# Side-chain swaps in an antibody Fv against an antibiotic biosynthesis monooxygenase

The target is antibiotic biosynthesis monooxygenase from an Acidimicrobiia bacterium: MFAVITHVRLKPGRIDDVRERFRRTTPPLVAEQEDWVSVTFAANRRDDEVTIIARWKNADSYRAFAAGDAYKAAMAELSQYFGHPPTIDVNEILVELGSPSGS

The starting Fv, with heavy (HC) and light (LC) chains each numbered sequentially: VH: EVQLVQSGAEVKKPGSSVKVSCKASGYTDNLGDMHWVRQAPGQSLEWIGYIDAYDGDTDYNQKFKNRATLTVDNPTNTAYMELSSLRSEDTAFYYCVNYYGALFYWGQGTLVTVSS VL: DIQLTQSPSTLSASVGDRVTITCRASESLDQFGYDFITWFQQKPGKAPKLLMYADSILASGVPSRFSGSGSGTEFTLTISSLQPDDFATYYCQQHDISSLSFGQGTKVEVK

Computed backbone of the complex, before any changes:
């Protein structure tokens, strides 16, 4: 299991615009990706910063996805909101703890 | 569809100023990112600067920083580029270039001729 | 700022030739970020026309004989079989957060 962590500082006041585009465009973008598990879009509103944490079963499947046209087109569209270059890191998840409840 | 329509050609004397307009259509809201680029006859493309219509933030090529002024009138969706202290070397086609939805849209160009 | 250098500056070719234009960036463009190469075609007296974006994606209406490839510091535009309509000047471009950088252009002319 892998965490693909994207960190980006947006142009001032753009978090909600990016959130809306991300929420709308991500489901069809990952619909055929069997190894995609989940994504969290988190914001530090004080600093106009976004952290996106995507869980993938396989790092090579993410790299193939990220090299594809659909991903590149989506990133190009989002780039209009970036105030600084993003960082993207692929991390092996060594520990993942959560509540044992089923909901 | 996004369309950019620029003002007509201008003939200017050295030392004067020019203001080129670029009216945008086909958007549902603000213009977003508007760039200005020029091309002297027979030469390559040269970036002048950028303006974000959302907050008016600007960034300029250092070569033009003291002579170029970029503005936007959001009610009319019109961007402007003003270049002062004109010289013969400023003779060029001036283009507005909008970055929207991963694509670059170009105006038709405005020829500015600077001659005595 | 990233500088783009195109090669060759001028290329003489015949209809049917395979044409390759190279764009070299002064710094690596990380394709996992937002730094993509864009390609434009320009004919005399006309504004540049978008040919390709996001390194390799053809703009609408662009024929499939055009293709793009590359990563890091080196990117190529290829025309698999040159047609009469393809004699033009080609520019690579990169945009950073607020700035644009252009290659100096490659003129493709009749041999």
């Amino acid at each position: 299991m892998f965490a693909v962590i994207t960190h980006v500082r947006l142009k001032p006041g753009r978090i909600d615009d990016v959130r809306e585009r991300f929420r709308r465009t991500t489901p069809p973008l990952v619909a055929e990706q069997e190894d995609w598990v989940s994504v969290t879009f988190a914001a530090n509103r004080r600093d106009d910063e976004v952290t996106i944490i995507a869980r993938w079963k396989n790092a090579d499947s993410y790299r193939a996805f990220a090299a594809g046209d659909a991903y590149k087109a989506a990133m190009a569209e989002l780039s209009q909101y970036f105030g600084h270059p993003p960082t993207i890191d692929v991390n092996e998840i060594l520990v993942e703890l959560g509540s044992p409840s089923g909901s | 569809e996004v369309q950019l329509v620029q003002s007509g050609a201008e003939v200017k004397k050295p030392g004067s100023s020019v203001k080129v307009s670029c009216k945008a259509s086909g958007y549902t809201d603000n213009l977003g990112d508007m760039h200005w680029v020029r091309q002297a006859p027979g030469q390559s493309l040269e970036w002048i600067g950028y303006i974000d219509a959302y907050d008016g933030d600007t960034d300029y090529n250092q070569k033009f920083k003291n002579r170029a002024t970029l503005t936007v009138d959001n009610p009319t969706n019109t961007a402007y580029m003003e270049l002062s202290s004109l010289r013969s070397e400023d003779t060029a086609f001036y283009y507005c270039v909008n970055y929207y939805g991963a694509l670059f849209y170009w105006g038709q160009g405005t020829l500015v001729t600077v001659s005595s | 700022d990233i500088q783009l250098t195109q090669s060759p500056s001028t290329l003489s070719a015949s209809v049917g030739d395979r044409v390759t234009i190279t764009c070299r960036a002064s710094e690596s463009l990380d394709q996992f970020g937002y730094d993509f190469i864009t390609w434009f075609q320009q004919k005399p007296g006309k504004a540049p026309k978008l040919l390709m974006y996001a390194d390799s994606i053809l703009a609408s209406g662009v024929p499939s004989r055009f293709s793009g490839s590359g990563s890091g510091t080196e990117f190529t535009l290829t025309i698999s079989s040159l047609q009469p309509d393809d004699f033009a000047t080609y520019y690579c471009q990169q945009h950073d957060i607020s700035s644009l950088s252009f290659g100096q252009g490659t003129k493709v002319e009749v041999k």

All structures and binding effects described here come from computer prediction, not from experiments.

## LC S98R

LC S98, in CDR-L3, has no lasting contact with the target. What does a long, positive arginine do here?

Prediction: Binding is expected to stay about the same, and the parent sequence is kept. R98 only grazes target G83. Elsewhere, HC D52 loses its salt bridges to target K11 and R14, and HC Y54 leaves R14, at no evident net cost.

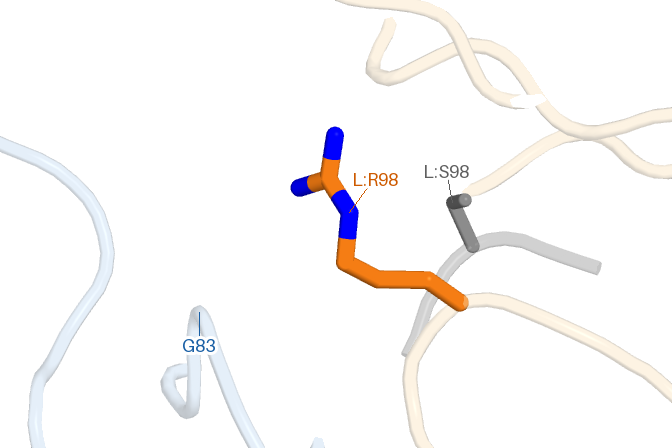
LC S98R beside target G83, with the old side chain gray, the new one orange and target residues blue, as in all close-ups. Throughout, dashed lines are the polar contacts of just the one model drawn; a bond that most other predictions lack is treated as absent in the text.

## HC Y50E and Y54M

In CDR-H2, HC Y50 hydrogen-bonds to target K11 and HC Y54 rests against target R14. What if they become glutamate and methionine?

Prediction: The pair is predicted to leave binding essentially unchanged, so neither swap is kept. E50 forms no stable contact despite its charge, while M54 takes over the packing against R14. That contact apparently does not require a ring.

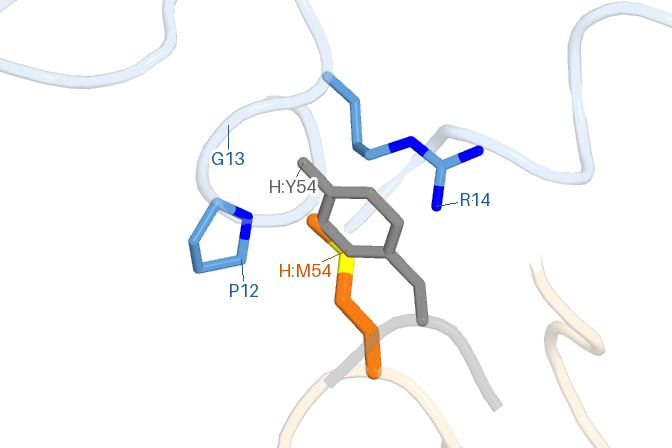
HC Y54M with target P12, G13 and R14.

## HC Y100E, LC D96G and LC S98R

HC Y100 in CDR-H3, and LC D96 and S98 in CDR-L3, all lack persistent target contacts. How does the Fv fare with glutamate, glycine and arginine in their places?

Prediction: This candidate is expected to be a stronger binder and becomes the parent sequence, with all three swaps. E100 forms a salt bridge with target R21, while G96 and R98 stay unengaged. The new charge pair is a plausible cause, though the swaps arrive together and G96 might act indirectly.

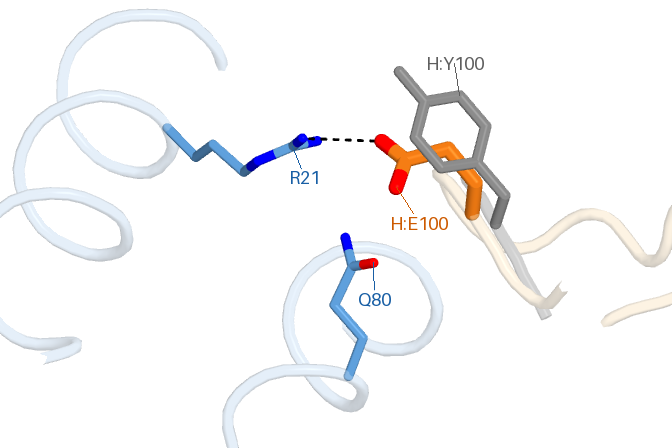
HC Y100E with target R21 and Q80.

## HC Y50D

HC Y50 hydrogen-bonds to target K11. Can a short, acidic aspartate serve in its place?

Prediction: The swap is predicted to impair binding and is dropped. D50 makes no lasting contact, so no salt bridge replaces the hydrogen bond. Aspartate may be too short, but Y50E lost the same bond in a candidate that held level, so that loss is an incomplete explanation.

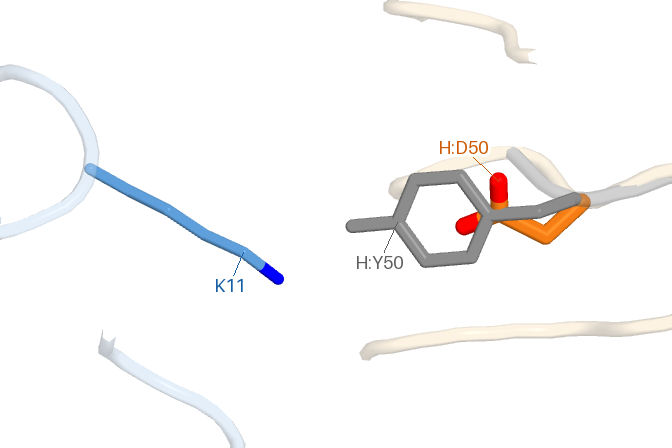
HC Y50D with target K11.

## HC Y50V and E100G

HC Y50 bonds to target K11, and HC E100 pairs with target R21. What happens with valine and glycine instead?

Prediction: A much weaker binder is expected, and the parent sequence stands. Neither new residue engages the target, and LC I97 loses touch with target G83. Removing two polar links probably hurts, and glycine may loosen CDR-H3, but each swap's share is unknown.

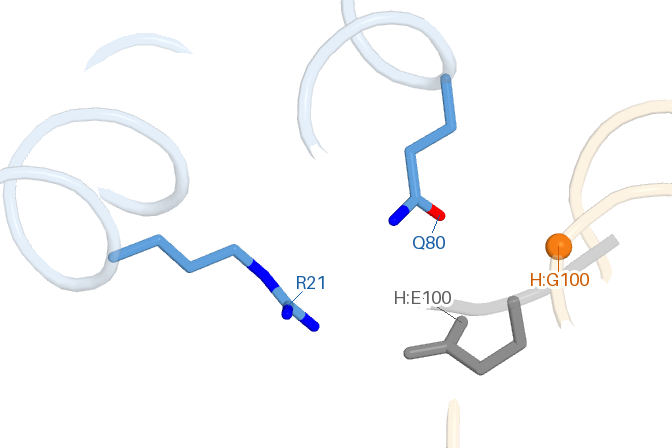
HC E100G with target R21 and Q80.

## LC Y34F

LC Y34, in CDR-L1, lies against target F82, P85 and P86. What follows from removing its hydroxyl?

Prediction: Little change in binding is expected, and the parent sequence keeps its tyrosine. F34 holds the same three contacts and adds target S79. The ring seems to do the work against this largely nonpolar loop.

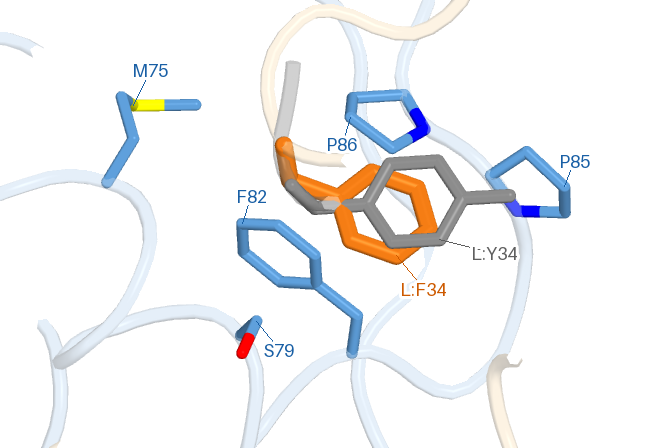
LC Y34F with target M75, S79, F82, P85 and P86.

## LC I97T

LC I97, in CDR-L3, nestles against target F82, G83, H84 and P85. How does threonine, also branched but smaller and polar, compare?

Prediction: This single swap is predicted to impair binding severely and is discarded. T97 retains only the P85 contact. Isoleucine's larger nonpolar surface is probably needed to cover this stretch of loop.

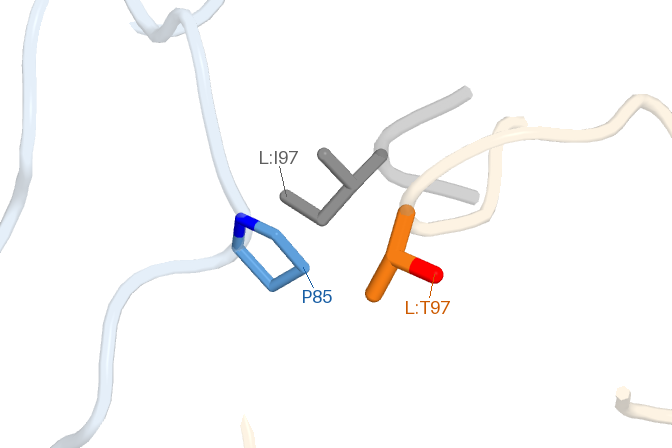
LC I97T with target P85, the old binder overlaid on the new pose.

## HC Y50M, HC D52L and LC F36I

HC Y50 bonds to target K11, HC D52 pairs with target R14, and LC F36 covers target K72, M75 and A76. What do three aliphatic replacements bring?

Prediction: The candidate is expected to be a weaker binder and is set aside. M50 has no firm contact, L52 merely brushes K11, and I36 keeps only A76. The Fv shifts: LC G33 gains a backbone hydrogen bond to target Y71 and LC Y34 meets M75, but HC E100 loses target R21 and LC I57 loses target D69. The lost charge pairs and reduced helix coverage likely outweigh the gains.

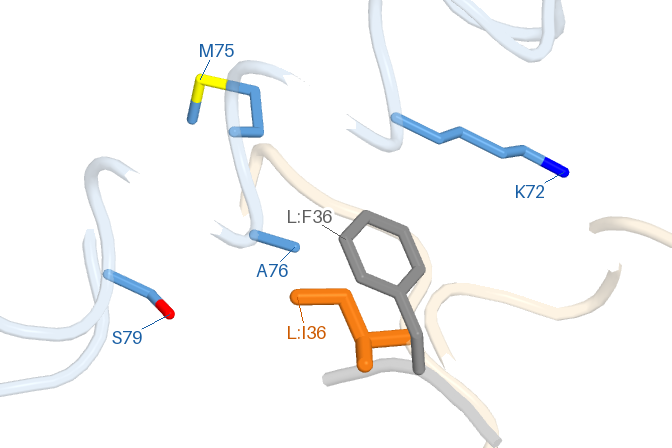
LC F36I with target K72, M75, A76 and S79.

## HC Y54V, LC F32S and LC Y34F

HC Y54 touches target R14 and hydrogen-bonds to the backbone of target G13. LC F32 contacts target Y62, A66 and I88, while LC Y34 meets target F82, P85 and P86. What if all three shrink?

Prediction: Predicted binding is about level, and the parent sequence is retained. V54 keeps R14 without the G13 bond, S32 just skims P86 and I88, and F34 again adds target S79. The rings at HC 54 and LC 32 therefore look dispensable.

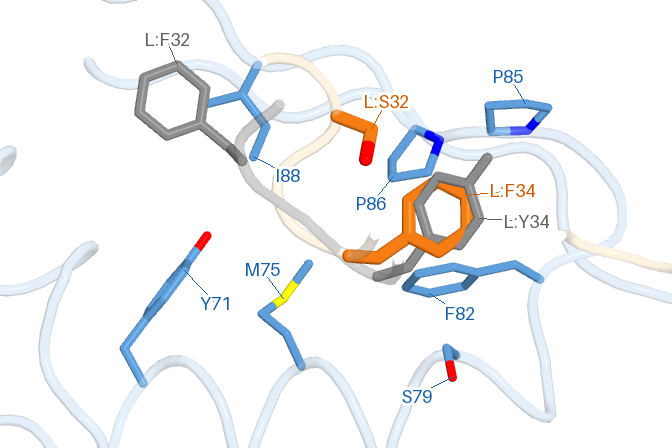
LC Y34F and F32S with target Y71, M75, S79, F82, P85, P86 and I88.

## HC D33N and LC F32Y

HC D33, in CDR-H1, forms a salt bridge with target K11, and LC F32 sits against target Y62, A66 and I88. What comes of neutralizing one and adding a hydroxyl to the other?

Prediction: No appreciable change in binding is expected, and neither swap carries forward. N33 hydrogen-bonds to K11 and the backbone of target Q80, while Y32 only glances off target P86. The salt bridges from HC D52 to target R14 and HC E100 to target R21 also disappear. The new hydrogen bonds may compensate, but the contacts do not fully explain the level result.

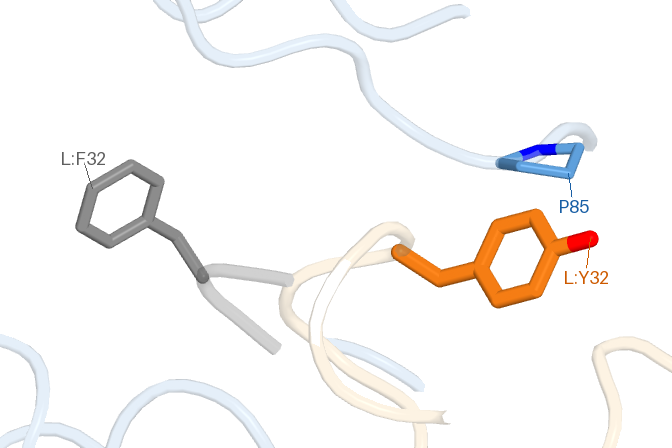
LC F32Y with target P85, the old binder overlaid on the new pose.

## HC D52N, HC Y99A and LC Y34F

HC D52 pairs with target R14. HC Y99 hydrogen-bonds to target S79 and the A76 backbone and leans on Q80, while LC Y34 lies against target F82, P85 and P86. How do asparagine, alanine and phenylalanine fare?

Prediction: Together they are predicted to impair binding greatly, so the parent sequence remains. The Fv cannot be placed reliably, leaving no contacts to interpret. Since Y34F alone is neutral, suspicion falls on the lost charge at HC 52, the lost ring at HC 99, or both.

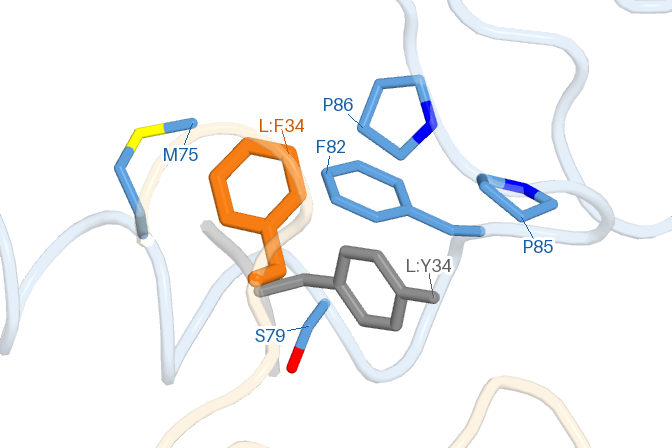
LC Y34F with target M75, S79, F82, P85 and P86.

## HC G32E and LC S56N

HC G32, in CDR-H1, makes no regular target contact, and LC S56, in CDR-L2, hydrogen-bonds to target D69. What do larger polar residues do here?

Prediction: A stronger binder is expected, and both swaps enter the parent sequence. E32 makes a backbone hydrogen bond to target R14, although its charge sits near the similarly negative target D17. N56 only brushes D69. HC Y54 moves from R14 to target P12, and LC I97 gains a backbone hydrogen bond to target K11. This reseating may explain the gain, which cannot be assigned to either swap.

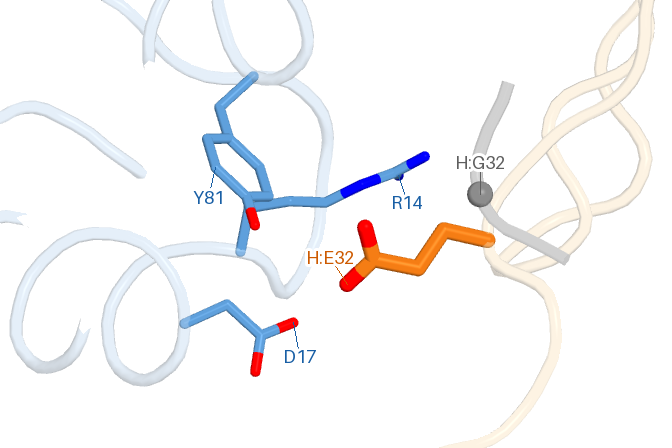
HC G32E with target R14, D17 and Y81, the old binder overlaid on the new pose.

## HC D33M and LC N56T

HC D33 pairs with target K11, and LC N56 lightly touches target D69. How do methionine and threonine compare?

Prediction: These swaps are predicted to impair binding and are not kept. M33 rests on target Q80 instead of K11, and T56 hydrogen-bonds to D69. HC D52 switches its salt bridge from target R14 to K11, HC Y54 returns to R14, and HC E32 leaves target D17 and trades its backbone bond to R14 for a salt bridge. Given the earlier tolerance of asparagine, HC 33 may need a polar group for K11, though the swap is not isolated.

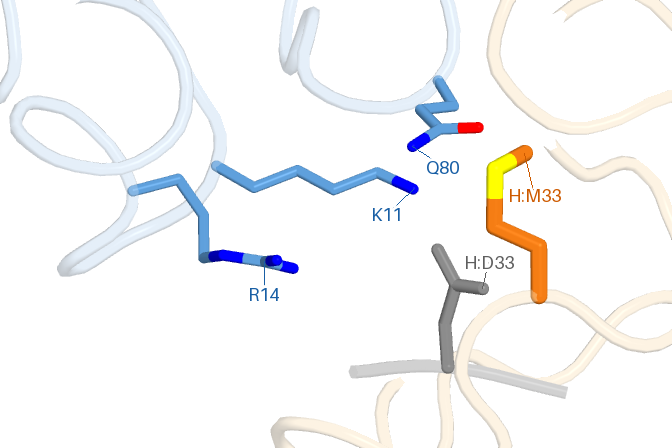
HC D33M with target K11, R14 and Q80.

## HC Y99H

HC Y99 hydrogen-bonds to the backbone of target A76 and lies against target Q80. What does histidine's smaller ring do?

Prediction: The swap is predicted to improve binding and joins the parent sequence. H99 stays against Q80 and makes a backbone hydrogen bond to it. HC D33 and the HC G101 backbone also bond to Q80, while HC Y50 loses its bond to target K11. The compact ring probably lets the heavy-chain loops close around Q80.

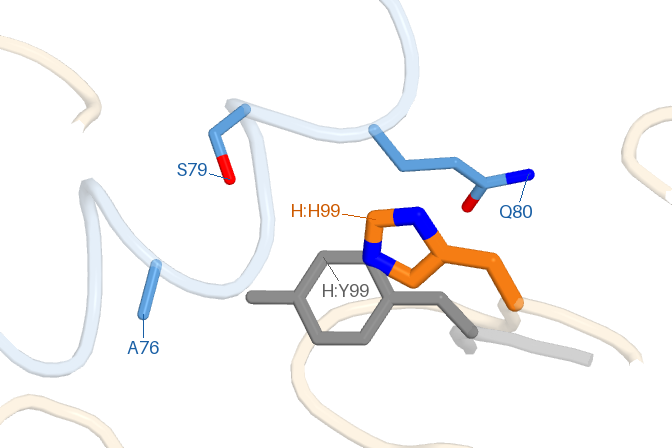
HC Y99H with target A76, S79 and Q80.

## HC Y50I, LC G33D and LC I97N

HC Y50 now grazes target K11 and R14, and LC G33 grazes target M75. LC I97 covers target F82 through P85 and makes a backbone bond to K11. What happens with isoleucine, aspartate and asparagine?

Prediction: The candidate is expected to be a far weaker binder and is dropped. Its placement is too uncertain to read contacts. I97N echoes the polar substitution in I97T, making it a likely contributor, though the other swaps may also hurt.

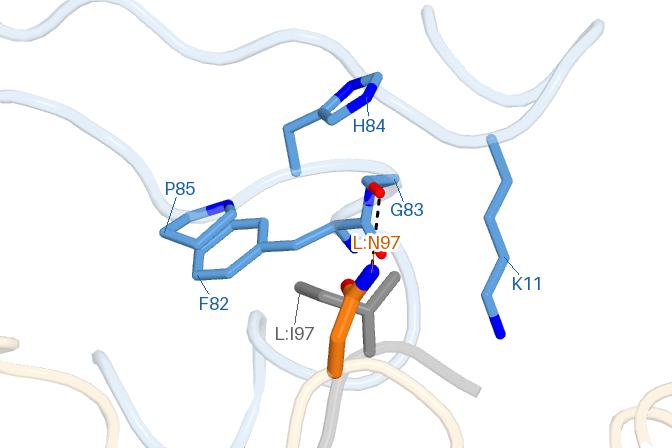
LC I97N with target K11, F82, G83, H84 and P85.

## LC Y34F

LC Y34 still lies against target F82, P85 and P86. What does phenylalanine do in the present parent sequence?

Prediction: Binding is again expected to be much the same, and tyrosine stays. F34 preserves all three contacts, consistent with a dispensable hydroxyl. Elsewhere, LC N56 loses a hydrogen bond it makes to target D69 in this parent sequence.

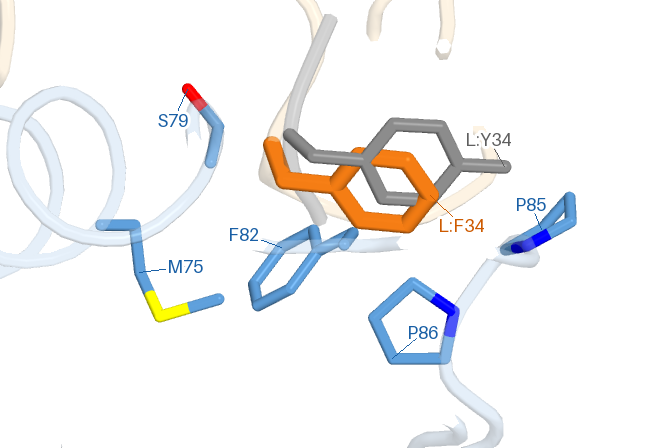
LC Y34F with target M75, S79, F82, P85 and P86.

## The resulting design

The best design carries HC G32E, Y99H and Y100E with LC S56N, D96G and S98R. It has a confidently modelled interface and is expected to be a far stronger binder than the starting Fv.

Its sequence is: VH: EVQLVQSGAEVKKPGSSVKVSCKASGYTDNLEDMHWVRQAPGQSLEWIGYIDAYDGDTDYNQKFKNRATLTVDNPTNTAYMELSSLRSEDTAFYYCVNHEGALFYWGQGTLVTVSS VL: DIQLTQSPSTLSASVGDRVTITCRASESLDQFGYDFITWFQQKPGKAPKLLMYADNILASGVPSRFSGSGSGTEFTLTISSLQPDDFATYYCQQHGIRSLSFGQGTKVEVK

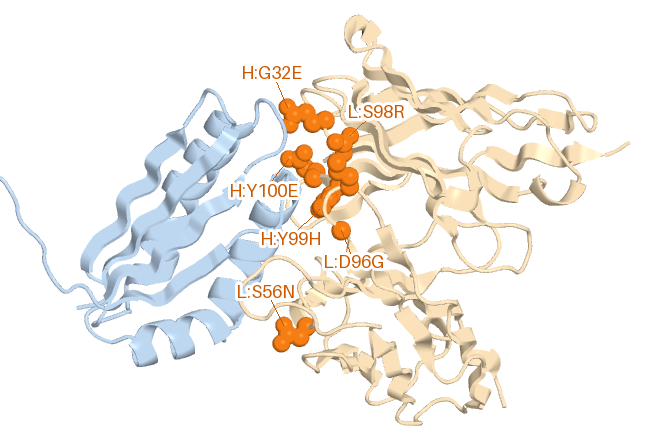
The whole final complex, target pale blue and binder pale orange, with side chains that differ from the start as orange spheres.

## What does this target want from a binder?

The predictions favor nonpolar cover for the target's F82 to P86 loop: isoleucine at LC 97 and an aromatic ring at LC 34. Along the neighboring helix, LC F36 covers target K72, M75 and A76, and HC A102 meets A76 and E77. Histidine is favored over tyrosine at HC 99, where several hydrogen bonds converge on target Q80.

The target's basic residues are met by acids: HC D33 for K11 and R14, HC D52 for R14, HC E100 for R21 and LC D55 for K72. Individual salt bridges can come and go, and a neutral amide appears tolerable at HC 33. HC 54 and LC 32 also seem forgiving.

The predictions argue most clearly against a small polar residue at LC 97 and aspartate at HC 50. On evidence from combined swaps, they also disfavor replacing the acids at HC 33, 52 or 100 with nonpolar residues or glycine, or cutting HC 99 back to alanine.